Target, a LytTR family transcriptional regulator from *Odoribacter splanchnicus* (possibly one domain of it): MDKSSRQNKWNEVTHIIRQNEYIFIYYINAQREILEVEQYSLNSLLLYNENFVRVNYNTIVNKKFINSIHRIRRKIVLLIDKTEVVVSRRKSYYFK
Starting binder, a nanobody of 116 residues: QVQLQESGGGLVQAGGSLRLSCAASGNIDGIDNVGWYRQAPGKEREFVAGIISGKPFYADSVKGRFTISRDNAKNTVYLQMNSLKPEDTAVYYCAAFDTPRNYFYWGQGTQVTVSS

Folding the sequences together gives this model.
């Protein structure tokens, strides 16, 4: 059993959503974890995986799990698992 | 246009200590987020420690053993690594993150080898 490579749960995260005082972390196995904003922010969570990308004011996605990218009425919409995430205008630069 | 250069890596016995340094140069204005990552052979690069707006954050595997710090006057980030284990053997990368643009700037890496 490899204690030093303790399961890196951040590789299994599909997206992260902040809603009010809570941060919801979604995993590829459909499990969800809830954190409070006092301990973490979306900006701090970006550090935990280099594939994390902030796509709007309340959402981080893991680039590895983007299924498709759609352009609808000048909006960029990412499909992650079964969840649609709208990319803000300021973050659309990243998905050109 | 940020350049990062790591130093301080080397060979050390288990239980020992090393201090890594990362000097930043170039257009570093607006770079508030800095950190250390590591990649062992055959594994994906993983987060070790970082600073966001002056607050340090650590991976669970290094809490209590590693300390990240920053000298803004020297544009240098440090990683003090104590109680080193063979499992800490990896190439260590300094990174700076431009949050508005979602970009990571990476150094070239410095090898840390911990022998038993």

LytTR domains are DNA-binding modules found in many bacterial transcription regulators. No binder described here was ever made or tested; the structures and the effects on binding are all computed predictions. Residues are numbered sequentially along each chain as shown, so the nanobody numbers do not follow an antibody numbering scheme.

The site on the target centers on a helix carrying Asn43, Ser44, Leu46, Leu47 and Tyr48. Leu46 and Leu47 offer greasy surface, while Ser44 and Asn43 are small or polar. Around this helix lie the loop residues Glu38, Gln39 and Tyr40 on one side, Glu50 just beyond the helix, the strand residues Val53 and Arg54, and a second helix with Arg90, Lys91, Tyr93 and Tyr94. The site therefore mixes a hydrophobic center with charges of both signs.

In the starting model, the binder's framework residues Tyr37 and Phe47 pack against Leu47, and Phe47 also reaches Tyr48. The Tyr37 side chain hydrogen-bonds to the backbone of Leu47, and Arg45 forms a salt bridge with Glu50. From CDR2, Ile52 packs against Ser44 and Leu47, and Phe57 against Ser44. From CDR3, Phe97 covers Leu46, the backbones of Thr99 and Pro100 hydrogen-bond to Lys91, and Asn102 lies against Val53 and Tyr94 while its side chain hydrogen-bonds to the backbone of Arg54. Phe104, also in CDR3, and the framework residue Trp106 rest against Glu50. This starting design is the first template, and each candidate is compared with the template of the moment.

The first candidate carries one replacement in CDR2, K55T, and scores below the template, which stays in place. In the template, Lys55 makes only light contact with the target's Glu38 and Gln39. Thr55 has no lasting contact there. Lysine is long and positively charged, so a likely reason is the loss of a mild attraction to the negative Glu38, which a short, neutral threonine cannot supply.

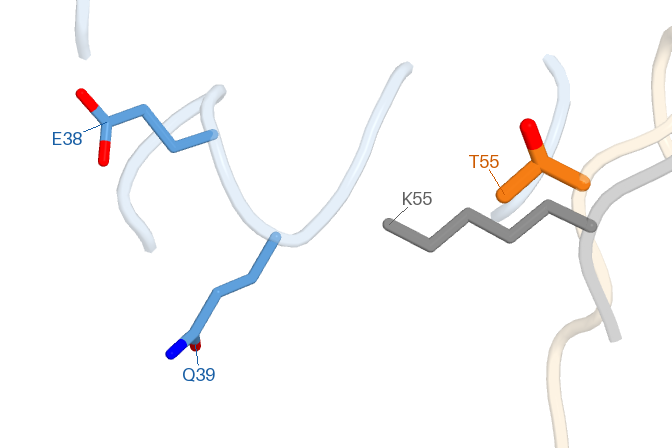
Close-up of K55T, with the old side chain in gray, the new one in orange and the target's Glu38 and Gln39 in blue. In every panel, a dashed line is a polar contact in that particular model; the description keeps to bonds found in a majority of the models.

Next come two replacements together, Y58T in CDR2 and F97G in CDR3. The pair scores far below the template and is dropped. Tyr58 had only grazed the target's Tyr48, whereas Phe97 had covered Leu46. The model of this candidate is too uncertain for its new contacts to be read. Glycine has no side chain with which to cover Leu46, which may account for part of the fall, but the two changes cannot be separated here.

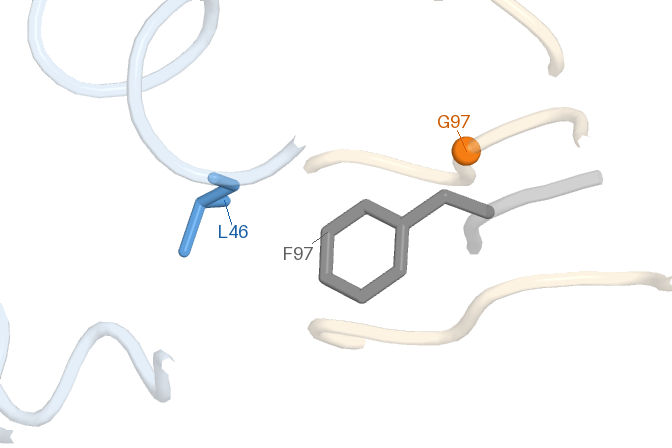
Close-up of F97G beside the target's Leu46.

I52L, a single CDR2 replacement, scores level with the template and is not carried forward. Ile52 packs against the target's Ser44 and Leu47; Leu52 packs against Asn43 and Ser44 instead. Around it, the binder's Asn33 now rests on Leu47, Phe57 on Tyr48, and the Lys55 side chain hydrogen-bonds to the backbone of Gln39. Isoleucine and leucine are equally greasy and alike in size, so a small effect is plausible even though the contacts shift.

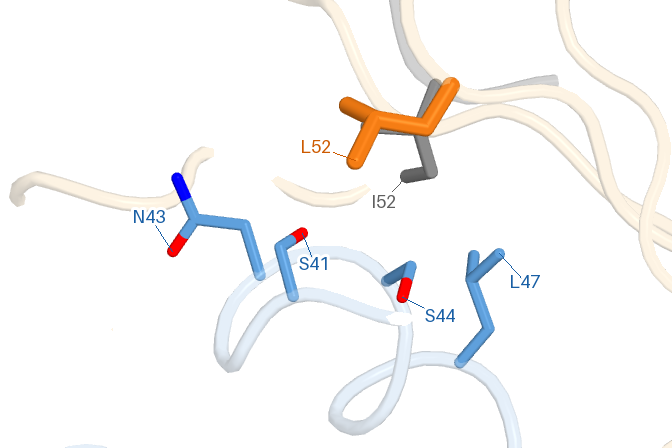
Close-up of I52L with the target's Ser41, Asn43, Ser44 and Leu47.

Another candidate pairs Y58L in CDR2 with F97Y in CDR3. It scores far below the template, so neither replacement is kept. As before, the old residues are a tyrosine lightly touching the target's Tyr48 and a phenylalanine packed on Leu46, and the new pose is too unsure to interpret. Tyr97 keeps an aromatic ring and adds a polar hydroxyl group, so loss of the ring cannot be the explanation. The contacts do not settle which replacement does the damage.

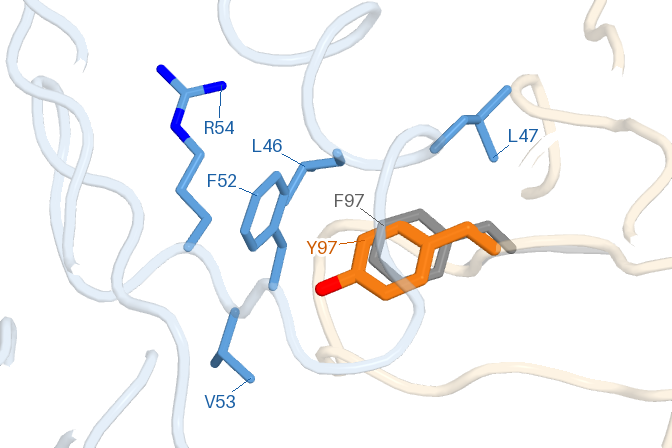
Close-up of F97Y with the target's Leu46, Leu47, Phe52, Val53 and Arg54.

K55D and F57I, both in CDR2, are tried together and score below the template, which remains unchanged. Asp55 has no steady contact where Lys55 had lightly touched the target's Glu38 and Gln39. Ile57 leaves Ser44 and packs on Leu47 and Tyr48. Elsewhere, the binder's Arg45 now also packs on Glu50 and Phe104 on Leu47, but the backbone hydrogen bonds from Thr99 and Pro100 to Lys91 disappear, as does the packing of Asn102 on Val53. Placing a negative aspartate near the negative Glu38 probably does not help, though the share owed to each replacement is unknown.

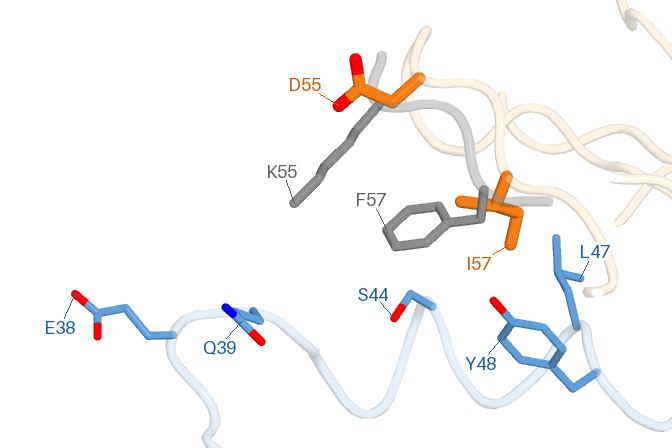
Close-up of K55D and F57I with the target's Glu38, Gln39, Ser44, Leu47 and Tyr48.

With F97N, position 97 in CDR3 is changed on its own. The candidate scores far below the template and is set aside. Phe97 had packed on the target's Leu46; the pose with Asn97 is not reliable enough to describe. Because nothing else differs, this drop does belong to position 97. The likely reason is that a small, polar asparagine is a poor partner for a greasy leucine.

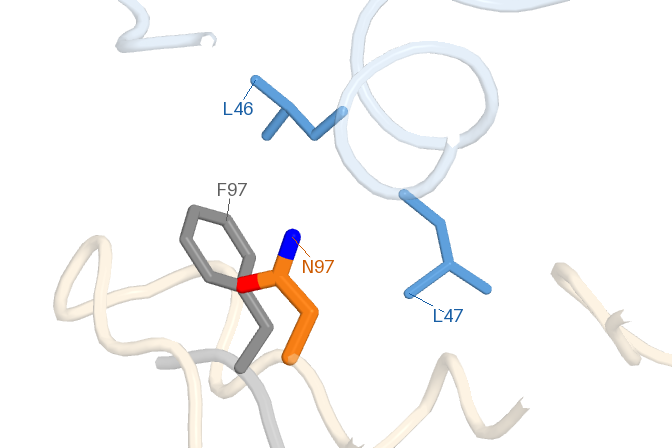
Close-up of F97N with the target's Leu46 and Leu47.

I52A returns to the middle of CDR2 and scores above the template, so Ala52 is carried forward in a new template. The larger Ile52 had packed on the target's Ser44 and Leu47, while Ala52 keeps only Ser44. Leu47 is not abandoned, however: the binder's Asn33 and Phe57 both pack on it now, and the Asn33 side chain gains a hydrogen bond to the backbone of Asn43. It seems that a smaller side chain at 52 leaves room for its neighbors to come closer.

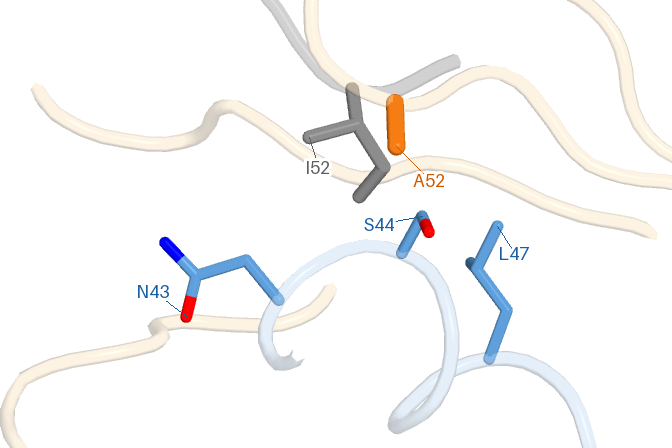
Close-up of I52A with the target's Asn43, Ser44 and Leu47.

On this template, I51Y in CDR2 and P100D in CDR3 are introduced together. The candidate scores above the template, and both replacements are kept. Position 51 touches the target's Leu47 only lightly, before and after. Position 100 changes more: Pro100 offered a backbone hydrogen bond to Lys91, and Asp100 keeps that bond while its side chain adds a salt bridge with Arg90. Nearby, Thr99 now packs on Leu46 and the Arg101 backbone hydrogen-bonds to Tyr93. The attraction between a negative aspartate and a positive arginine is a reasonable explanation, but neither replacement is tested alone, so the gain belongs to the pair.

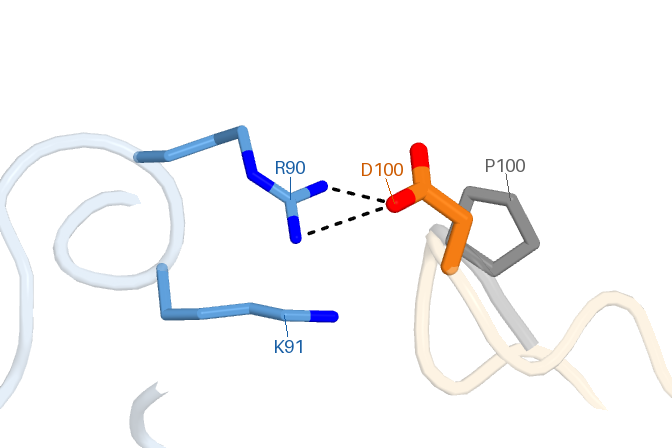
Close-up of P100D with the target's Arg90 and Lys91.

F57L, in CDR2, scores below this template and is rejected. In the template, Phe57 spreads over four target residues, Tyr40, Ser44, Leu47 and Tyr48; Leu57 packs on Ser44 alone. The binder's Asn33 also loses its hydrogen bond to the Asn43 side chain. Leucine is greasy but smaller than phenylalanine and has no aromatic ring, so it probably covers too little of this surface.

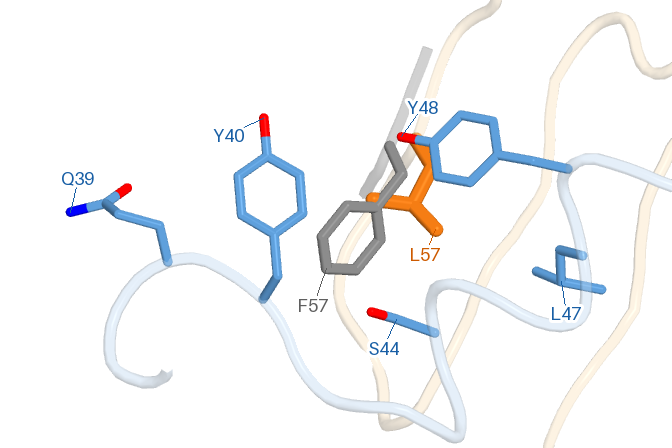
Close-up of F57L with the target's Gln39, Tyr40, Ser44, Leu47 and Tyr48.

In CDR1, N33P scores below the template, and Asn33 stays. Asn33 hydrogen-bonds to both the backbone and the side chain of the target's Asn43 and packs on Leu47. Pro33 retains only the packing on Leu47, and the backbone hydrogen bond from Asp100 to Lys91 is lost as well. Proline's side chain cannot form hydrogen bonds, which likely explains the cost beside the polar Asn43.

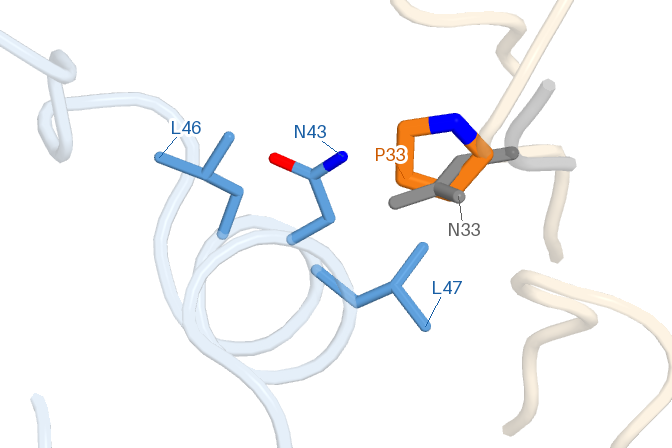
Close-up of N33P with the target's Asn43, Leu46 and Leu47.

The CDR3 replacement N102V scores level with the template, which is left as it was. Asn102 packs on the target's Val53 and Tyr94 and hydrogen-bonds through its side chain to the backbone of Arg54, whereas Val102 merely brushes Tyr94. Other contacts are also lost: Thr99 on Leu46, and the backbone hydrogen bonds from Asp100 to Lys91 and from Arg101 to Tyr93. In exchange, the Asp100 side chain packs on Lys91 and forms a salt bridge with it, and the Tyr58 backbone hydrogen-bonds to Tyr48. These gains may offset the losses.

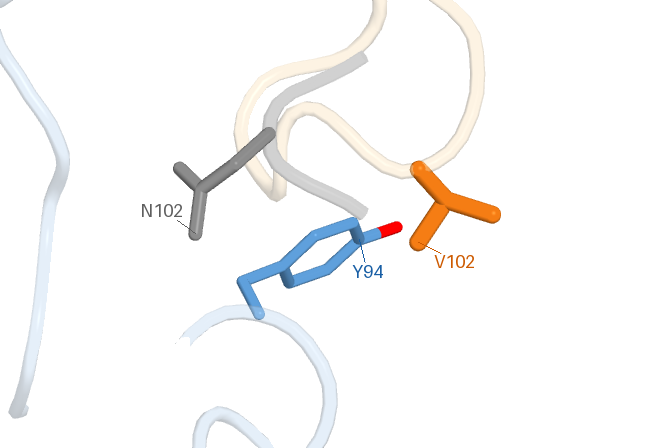
Close-up of N102V near the target's Tyr94, with the old binder laid onto the new pose.

N33P in CDR1 reappears, this time joined by F104W in CDR3, and the pair scores below the template. Neither is adopted. Pro33 packs on the target's Leu46 and Leu47 but has none of Asn33's hydrogen bonds to Asn43. Trp104 also packs on those two leucines, leaving Glu50, where Phe104 had rested. Contacts from Phe57 to Tyr48 and from Thr99 to Leu46 vanish, along with the Asp100 backbone hydrogen bond to Lys91. The added greasy contact apparently does not make up for the lost polar ones.

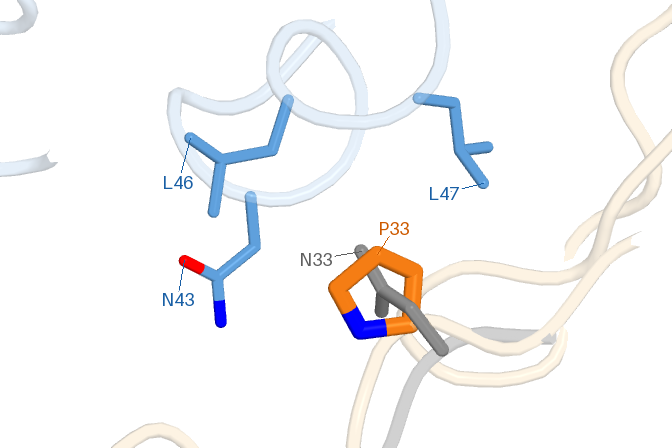
Close-up of N33P, from the candidate that also carries F104W, with the target's Asn43, Leu46 and Leu47.

F104W by itself scores level with the template and is not carried forward. Here Trp104 stays on the target's Glu50, as Phe104 does, and its side chain adds a hydrogen bond to the backbone of that residue. Both side chains are large and aromatic, which may be why the exchange is tolerated. The result also suggests that N33P accounts for most of the shortfall in the preceding pair.

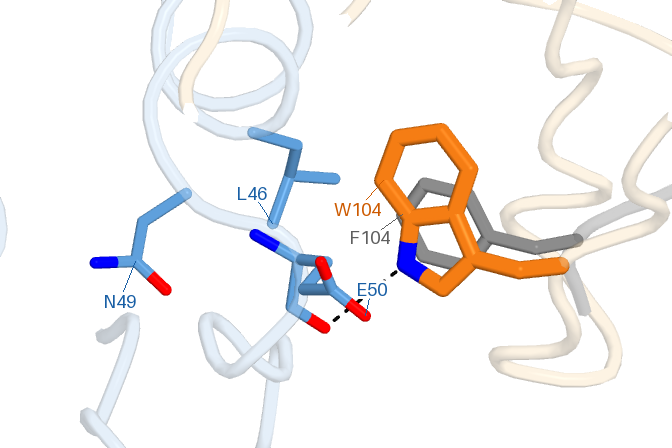
Close-up of F104W with the target's Leu46, Asn49 and Glu50.

K55I and F57L, both in CDR2, are combined in the following candidate, which scores far below the template and is discarded. Ile55 finds no steady contact in place of Lys55's light touch on the target's Glu38 and Gln39. Leu57 packs on Ser44 and Tyr48 but gives up Tyr40 and Leu47. F57L alone cost less than this pair, so K55I probably adds a penalty of its own; an uncharged isoleucine cannot attract Glu38.

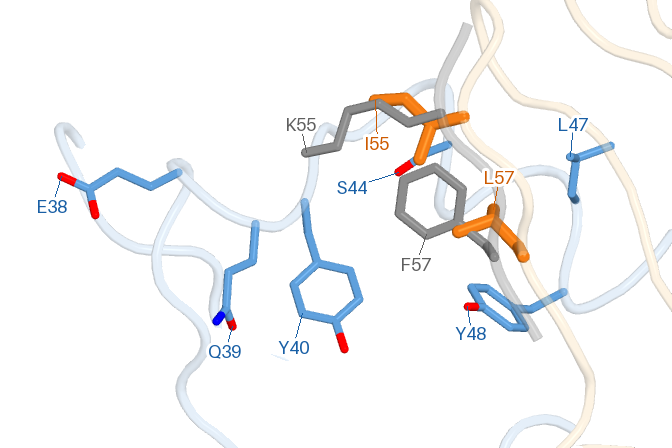
Close-up of K55I and F57L with the target's Glu38, Gln39, Tyr40, Ser44, Leu47 and Tyr48.

N102S, in CDR3, scores level with the template, and Asn102 is retained. Ser102 still packs on the target's Val53 and still hydrogen-bonds through its side chain to the backbone of Arg54. It no longer reaches Tyr94, and the Arg101 backbone loses its hydrogen bond to Tyr93. Serine is smaller than asparagine but also polar, consistent with the main hydrogen bond surviving.

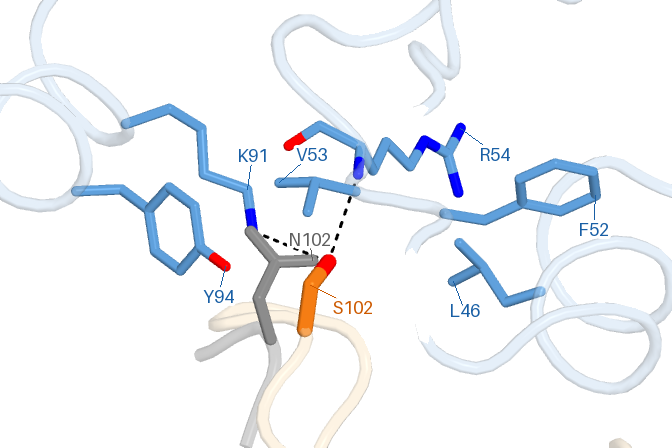
Close-up of N102S with the target's Leu46, Phe52, Val53, Arg54, Lys91 and Tyr94.

T99I, also in CDR3, scores level with the template and leaves it unchanged. Thr99 hydrogen-bonds to the target's Asn43 and packs on Leu46. Ile99 cannot make that side-chain bond, but it packs on both residues, and its backbone hydrogen-bonds to Lys91. The Arg101 backbone bond to Tyr93 is lost. Greasier packing may be standing in for the missing polar contact.

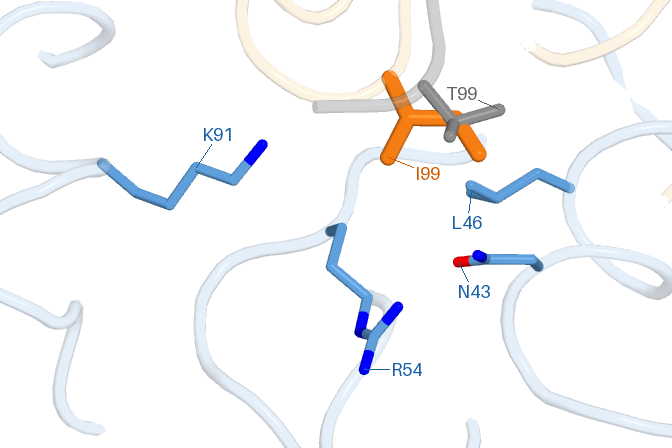
Close-up of T99I with the target's Asn43, Leu46, Arg54 and Lys91.

The best design is therefore the template that combines I51Y, I52A and P100D, and it scores far above the starting design.

Final binder: QVQLQESGGGLVQAGGSLRLSCAASGNIDGIDNVGWYRQAPGKEREFVAGYASGKPFYADSVKGRFTISRDNAKNTVYLQMNSLKPEDTAVYYCAAFDTDRNYFYWGQGTQVTVSS

Its predicted interface is held with only moderate confidence. Besides the contacts already described for the template, the model shows a salt bridge from the binder's Glu44 to the target's Lys64, and Phe97 now packs on Leu47 rather than Leu46.

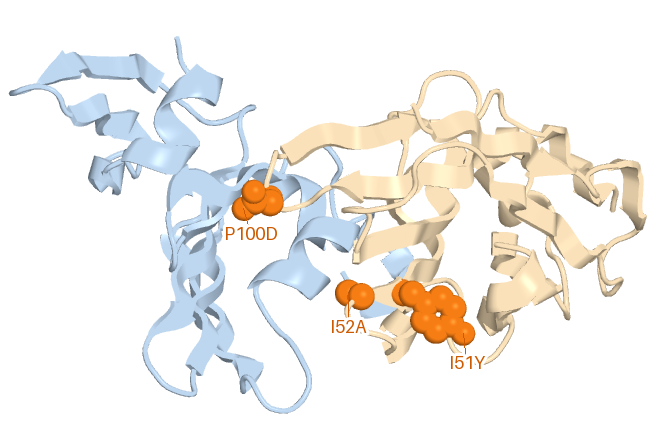
The whole final complex, with the target in pale blue, the binder in pale orange and the side chains that differ from the start shown as orange spheres.

What the predictions favor for this target is a greasy, aromatic center surrounded by well-placed polar and charged groups. Over Leu46 and Leu47, position 97 should remain phenylalanine: asparagine alone is very costly, and glycine and tyrosine fare as badly, though each came with a change at 58. Position 57 also favors phenylalanine, whose broad contact leucine does not match; isoleucine was seen only alongside K55D. Next to them, position 52 favors a small alanine over isoleucine, while leucine gives no gain over isoleucine.

At the edges, polarity and charge matter more. Position 33 favors an asparagine that can hydrogen-bond to Asn43, and proline is best avoided. Position 55 favors lysine near Glu38: threonine alone lowers the prediction, and aspartate and isoleucine appear only in pairs that also do worse. An aspartate at 100, facing Arg90 and Lys91, is promising, but its benefit has not been separated from that of Tyr51.

Other positions look more forgiving. Position 102 accepts asparagine, serine or valine, position 99 threonine or isoleucine, and position 104 phenylalanine or tryptophan, all without a clear change. The framework contacts from Tyr37, Arg45, Phe47 and Trp106 were never varied, so their importance is suggested by the models but untested even in prediction. The safest course is to keep the aromatic residues at 57 and 97, preserve Asn33 and Lys55, and avoid adding negative charge near Glu38.